Designing a nanobody against a bacterial UPF0033 domain-containing protein

The surface this nanobody covers is a mostly helical patch on a bacterial UPF0033 domain-containing protein, bordered by a loop and a little strand. Hydrophobic and charged side chains lie close together there. Every structure and binding effect described here comes from computation, and none is an experimental measurement.

Target sequence: MKVDRELDLRGEVCPFTFVKSKLIIEQMNIGEVLKVILDYYPSVENVPKSMKEEYQEVLAVKQIGENLWEVYIRKAR

Starting nanobody sequence: QVQLQESGGGLVQAGGSLRLSCAASGNTSSIGYMGWYRQAPGKEREFVAGIFGGSTYYADSVKGRFTISRDNAKNTVYLQMNSLKPEDTAVYYCAAVPRGEVESYWGQGTQVTVSS

Backbone model:
Amino acid sequence: MKVDRELDLRGEVCPFTFVKSKLIIEQMNIGEVLKVILDYYPSVENVPKSMKEEYQEVLAVKQIGENLWEVYIRKAR
Amino acid sequence: QVQLQESGGGLVQAGGSLRLSCAASGNTSSIGYMGWYRQAPGKEREFVAGIFGGSTYYADSVKGRFTISRDNAKNTVYLQMNSLKPEDTAVYYCAAVPRGEVESYWGQGTQVTVSS
Repeated sequence: MKVDRELDLRGEVCPFTFVKSKLIIEQMNIGEVLKVILDYYPSVENVPKSMKEEYQEVLAVKQIGENLWEVYIRKAR
Repeated sequence: QVQLQESGGGLVQAGGSLRLSCAASGNTSSIGYMGWYRQAPGKEREFVAGIFGGSTYYADSVKGRFTISRDNAKNTVYLQMNSLKPEDTAVYYCAAVPRGEVESYWGQGTQVTVSS
């Protein structure tokens, strides 16, 4: 999967994780993919949920280590 | 480049009120998010309140007691803190995130001390 932007949000908590994700994806082109790196479990639930409410496409939520996740979001709108 | 300056901190008795201000300067037209965080001695920094796109967000510990507001004409965000408790004692930091950036800008902090 091609990733157009990466956003490392390790050390961040809600709602800051969603806020930064939204601000970045707003500047992206439709069809582009944002990878978000998270180490705070409530954000792993909240970021995908909030992005779906913004009508973006959540492609994957992958746990890649202990307390480490990647979320892949395609800009759809 | 955004600079943030907090003010309004101080010493107050439990049950009292304080109003914090955070004035933004520099390239302020691109700011999308502004918020307040706090750090008590020996604890990690925690989210308090934020304002983003006309929506406000609060930590559960402050809901109903604190109110965040923003004056876009003055590029200033306020935190009205009511019914203060000793556990609200902390250094309060203002944060801002410009649109399209990953970097957060932080103020130097303002001390709030709530005595019993």

Residues are numbered sequentially along each chain, with no antibody numbering scheme. All mutations are in the binder, and each trial is made from, and compared with, the best design so far. At first that is the starting nanobody, which cannot be placed on the target with confidence.

1. What does F52->R in CDR2 do? The nanobody is predicted to bind more weakly. The mutation trades an aromatic ring for a long, positively charged side chain. Neither version settles into a reliable position on the target, so no particular contact explains the loss, and F52 stays.

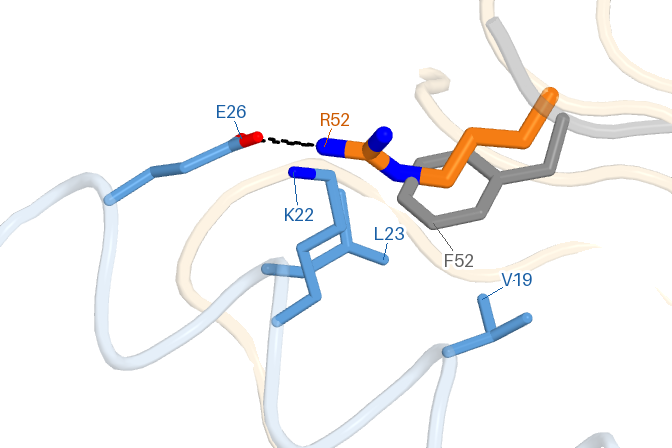
Close-up of F52->R near target V19, K22, L23 and E26, with the old side chain gray, the new one orange and the target's residues blue. Here and below, any dashes link polar atoms that lie close in one sampled model; the text goes by what most predictions agree on, which may be fewer bonds.

2. How does G100->E in CDR3 fare? Computed binding is essentially unchanged. The original glycine has no dependable contacts to compare, and the new glutamate only grazes target Q27. So light a touch probably offers the added charge little to work with, and the mutation is not kept.

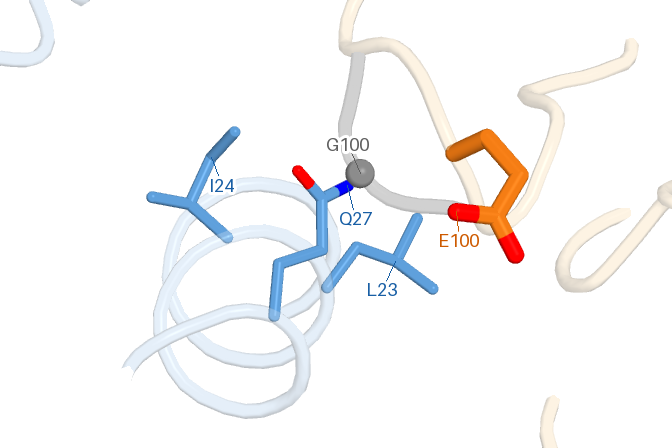
G100->E, shown with target L23, I24 and Q27.

3. What follows from Y33->Q in CDR1? Predicted affinity is lower. Glutamine can still form hydrogen bonds, but it lacks the broad, flat ring of tyrosine. That ring may matter, although the binder's placement is too uncertain, before and after, to show how. Y33 remains.

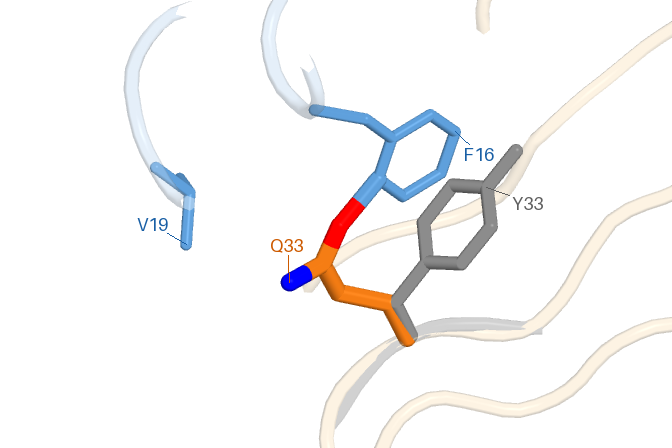
Y33->Q beside target F16 and V19, with the old binder overlaid on the new pose.

4. And Y33->D, at the same position? Computed binding goes down. Aspartate is short and negatively charged, and the complex is again poorly defined. Both polar replacements fare worse than tyrosine, which suggests a preference for a larger, less polar side chain here. The starting design is retained.

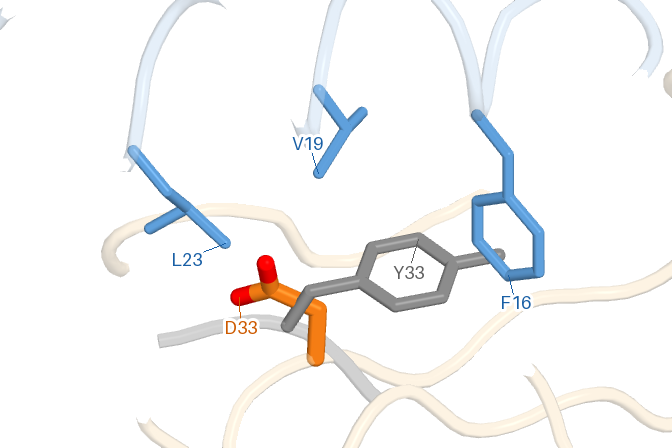
Y33->D, shown with target F16, V19 and L23.

5. What comes of F52->R + V102->I, in CDR2 and CDR3? The pair is predicted to bind more weakly and is dropped. There are no trustworthy contacts to interpret. The arginine is already unfavorable alone in trial 1, so this result says little about the slightly larger side chain at 102.

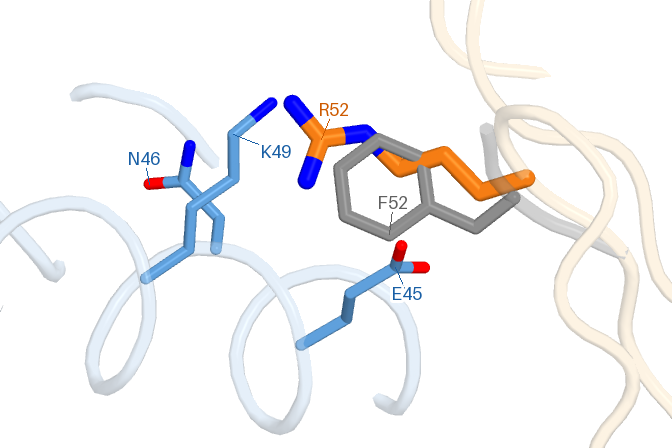
F52->R near target E45, N46 and K49, with the old binder overlaid on the new pose.

6. How does the binder respond to S104->L in CDR3? Its predicted affinity is lower. A small hydroxyl side chain gives way to a larger hydrophobic one, yet the nanobody still finds no convincing place to sit. The contacts offer no explanation, and the serine stays.

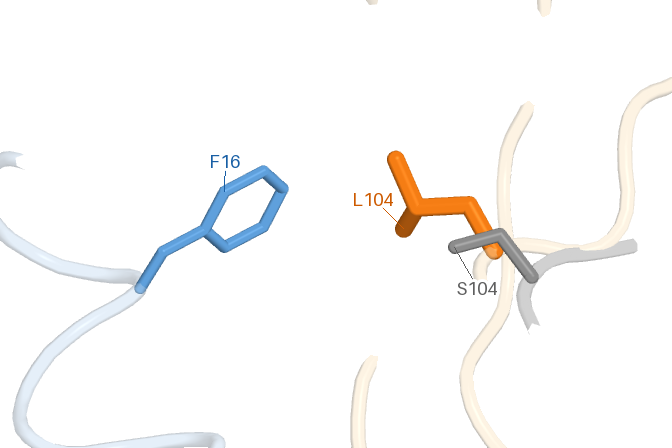
S104->L beside target F16, with the old binder overlaid on the new pose.

7. What is the effect of V97->R in CDR3? Computed binding goes down. Valine is compact and nonpolar, whereas arginine needs room and a polar partner or water. With neither complex well defined, it is unclear whether size or charge is responsible. V97 is kept.

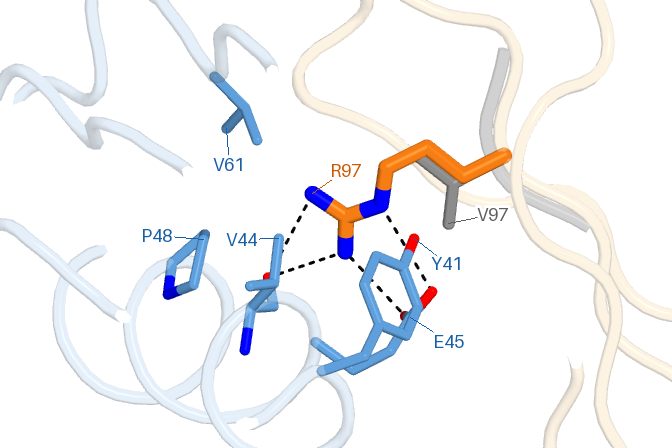
V97->R near target Y41, V44, E45, P48 and V61, with the old binder overlaid on the new pose.

8. What happens with G100->H in CDR3? Predicted affinity stays about level. Like the glutamate in trial 2, histidine merely brushes target Q27. Two quite different side chains give the same result, which suggests that a side chain here points mostly away from the interface. The glycine remains.

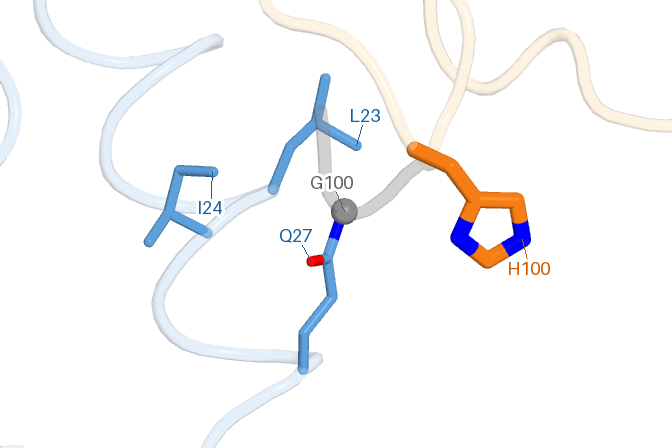
G100->H, shown with target L23, I24 and Q27.

9. How does Y33->S + G100->Y, in CDR1 and CDR3, turn out? This variant is predicted to bind more weakly. One loop loses a ring and the other gains one, and the binder's position remains uncertain. The result fits the earlier losses at 33, but the two mutations cannot be separated. Neither is kept.

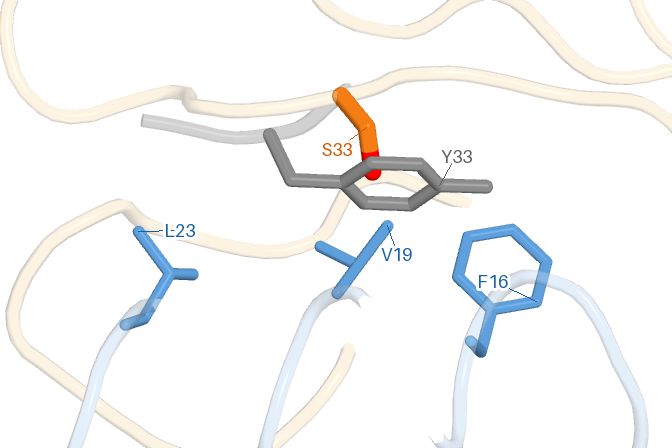
Y33->S, shown with target F16, V19 and L23.

10. What does F52->I + S104->E, in CDR2 and CDR3, bring? Computed binding goes up, and this becomes the best design so far. The nanobody now takes a defined position. Its I52 lies against target V19 and K22, where a branched hydrocarbon suits the valine and the nonpolar stem of the lysine. Its E104 rests on target F16 and forms a salt bridge with K20, though it also sits near the like charge of E12. Both mutations make plausible contacts, and neither can take the credit alone.

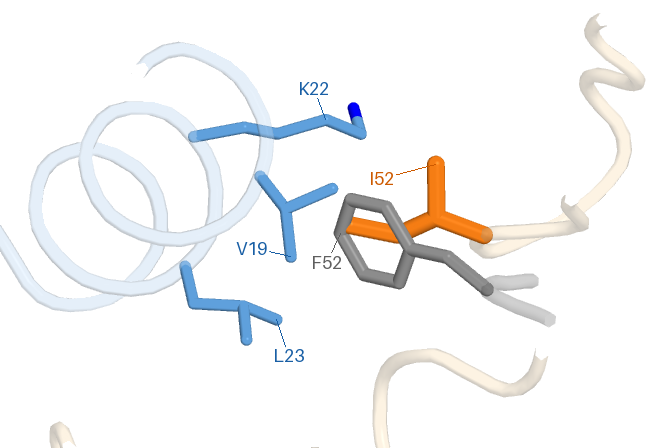
F52->I, shown with target V19, K22 and L23.

11. What results from Y33->R + R99->N, in CDR1 and CDR3? Predicted affinity is far lower. In the best design so far, Y33 presses against target F16 and V19, while R99 forms a salt bridge with target E26. The variant can no longer be placed reliably. Putting a charge against hydrophobic residues could be costly, as could removing an ion pair, and the trial does not distinguish them. Both mutations are discarded.

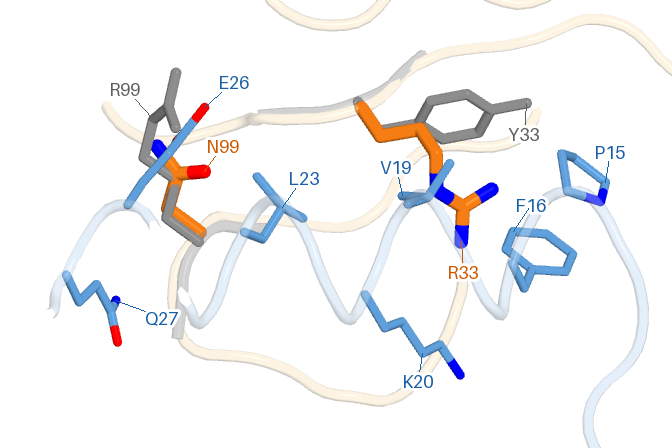
Y33->R + R99->N overlaid on the earlier design's pose, with target residues including F16, V19, E26 and Q27.

12. What about Y33->V + I52->A, in CDR1 and CDR2? The binder is predicted to bind much more weakly, so the pair is rejected. Y33 and I52 together cover target F16, V19 and K22, and the defined binding position disappears when both shrink. Both replacements are nonpolar, so filling the space probably matters as well as being hydrophobic, though the share of each mutation is unknown.

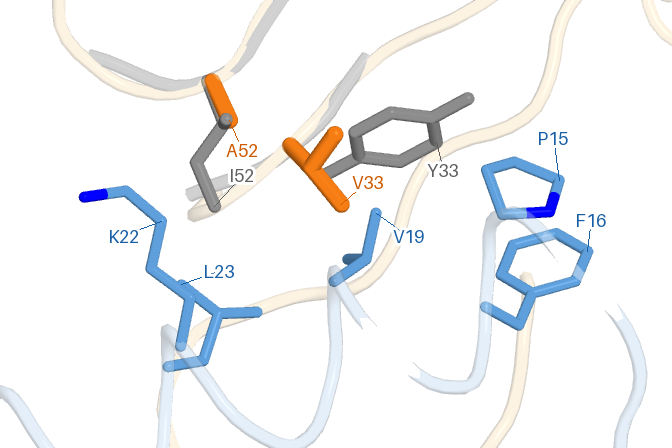
Y33->V + I52->A overlaid on the earlier design's pose, with target P15, F16, V19, K22 and L23.

13. What does P98->Y in CDR3 do? Predicted affinity is higher, and the mutation joins I52 and E104 in the best design so far. Tyrosine, like the proline before it, makes only glancing contact with target L23. The gains appear further along the loop: G100 forms a backbone-to-backbone hydrogen bond with target L23, and V102 and E104 now nestle against target K20. Replacing the rigid proline may let CDR3 settle more closely onto the helix.

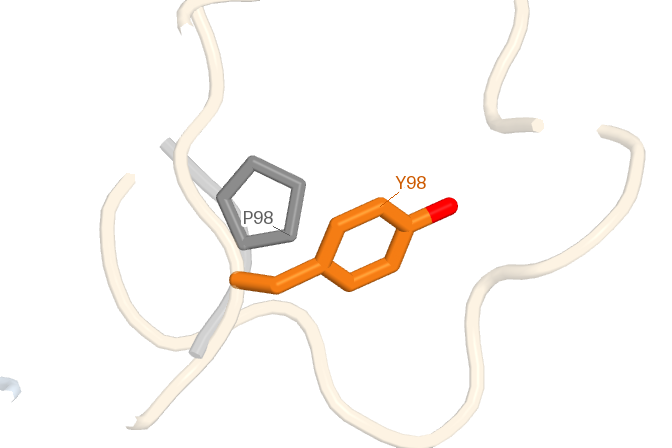
P98->Y, with no target residue close enough to be drawn.

14. How does V97->R + E104->S, both in CDR3, fare? Computed binding goes down sharply, and neither mutation is kept. Beforehand, V97 sits against target F16 and L23, and E104 lies on F16 and K20, pairing with the lysine's charge. Afterwards the binder has no dependable position. Arginine seems ill suited to that hydrophobic spot, consistent with trial 7, and serine cannot make the salt bridge. Either could account for the drop.

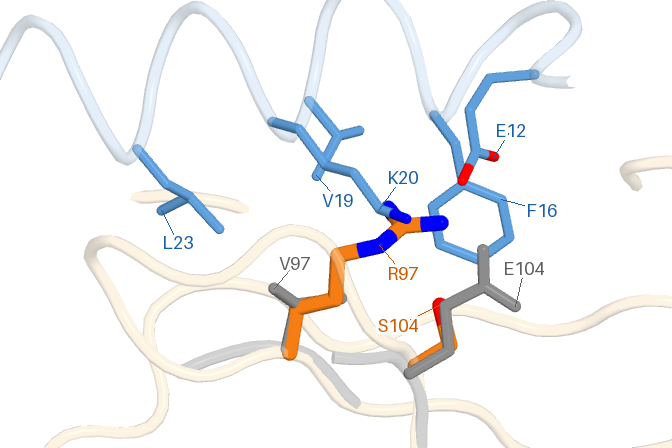
V97->R + E104->S overlaid on the earlier design's pose, with target E12, F16, V19, K20 and L23.

15. What is the effect of I52->R in CDR2? The nanobody is predicted to bind far more weakly. Isoleucine fits against target K22 and L23, whereas with arginine the complex becomes uncertain. A long, positive side chain probably packs poorly here and may be repelled by K22, which would agree with both earlier trials of R52. I52 stays.

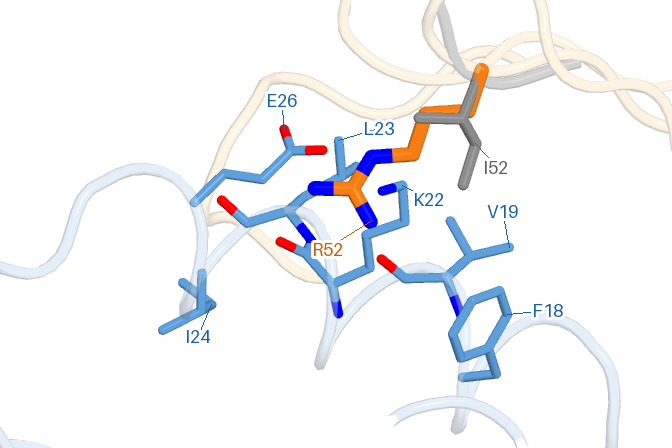
I52->R overlaid on the earlier design's pose, with target residues including V19, K22, L23 and E26.

16. What comes of Y57->L in CDR2? Predicted affinity is much higher, making this the best design so far. Tyrosine leans on target F18, while the smaller leucine only skims P15 and F18. Elsewhere, binder V102 gains contact with target I24. Removing the ring might let the whole nanobody seat itself better, but these modest contact changes do not fully explain so large a gain.

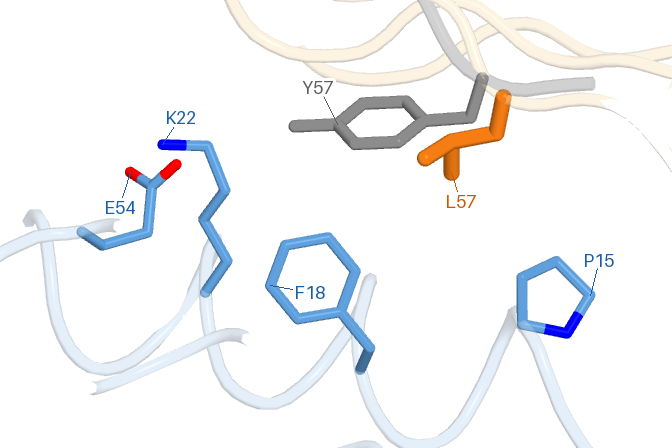
Y57->L, shown with target P15, F18, K22 and E54.

17. How does G32->S in CDR1 turn out? Computed binding goes down steeply, so the glycine is retained. Both residues have only marginal contact with target L23, and the contacts therefore do not explain the loss. The loop may need a backbone shape that glycine adopts easily, or it may have no room for a side chain.

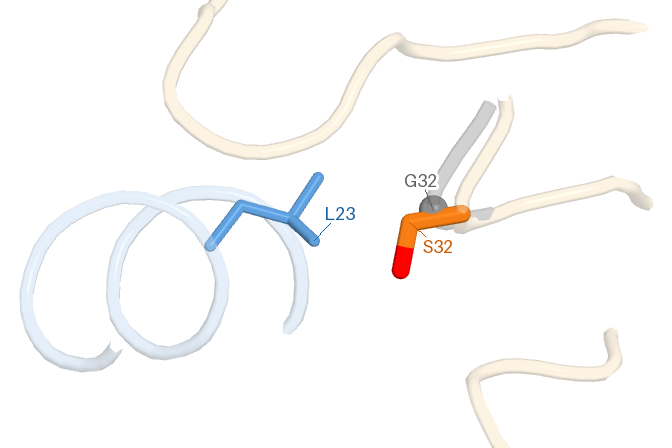
G32->S beside target L23.

18. What happens with V102->I in CDR3? Predicted affinity hardly moves. Either residue lies against target K20 and I24 and makes a hydrogen bond to K20 through its backbone. The extra carbon finds no new partner, suggesting that valine already fills the useful space. V102 stays.

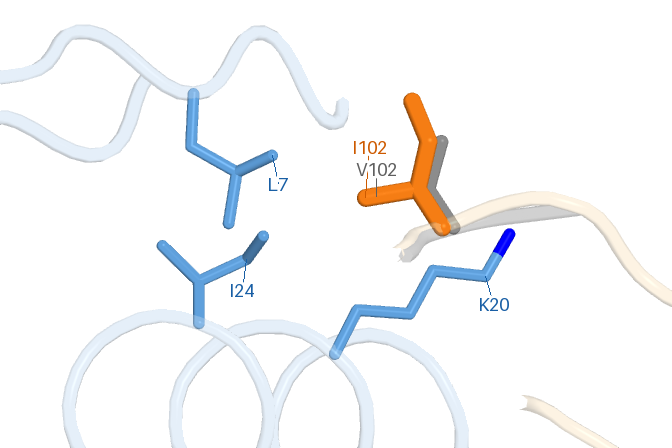
V102->I, shown with target L7, K20 and I24.

The best design overall is the one from trial 16, carrying F52->I + Y57->L + P98->Y + S104->E. It is predicted to bind far more tightly than the starting nanobody, and its interface is modelled with confidence.

Final nanobody sequence: QVQLQESGGGLVQAGGSLRLSCAASGNTSSIGYMGWYRQAPGKEREFVAGIIGGSTLYADSVKGRFTISRDNAKNTVYLQMNSLKPEDTAVYYCAAVYRGEVEEYWGQGTQVTVSS

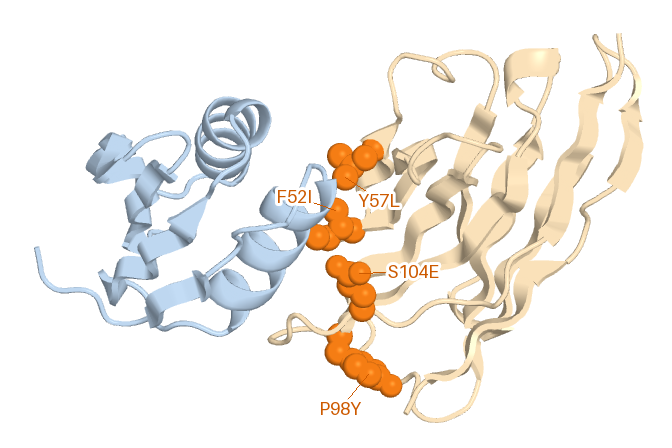
The whole final complex, with the target pale blue, the binder pale orange and the side chains that differ from the start as orange spheres.

The predictions favor a binder that covers the hydrophobic face of the target's helix with well-fitted side chains. Target F16 is surrounded by binder Y33, E104 and the framework aromatics Y37 and W106, while framework F47 rests on target P15. Binder Y33 and I52 cover target V19, I52 also reaches K22 and L23, and V97 adds to the cover on L23. This points to an aromatic ring at 33 and branched hydrophobic residues at 52 and 97.

Along CDR3, the predictions favor backbone hydrogen bonds from G100 to target L23 and from V102 to target K20. Valine and isoleucine serve about equally at 102, against target K20 and I24. Glutamate at 104 supplies a salt bridge to K20 despite the nearby target E12, although its contribution is never tested alone. Tyrosine is preferred to proline at 98, and leucine to tyrosine at 57, apparently for indirect reasons, and glycine is preferred to serine at 32.

The changes to avoid, according to these predictions, are arginine at 52 or 97, glutamine or aspartate at 33, and shrinking 33 and 52 together.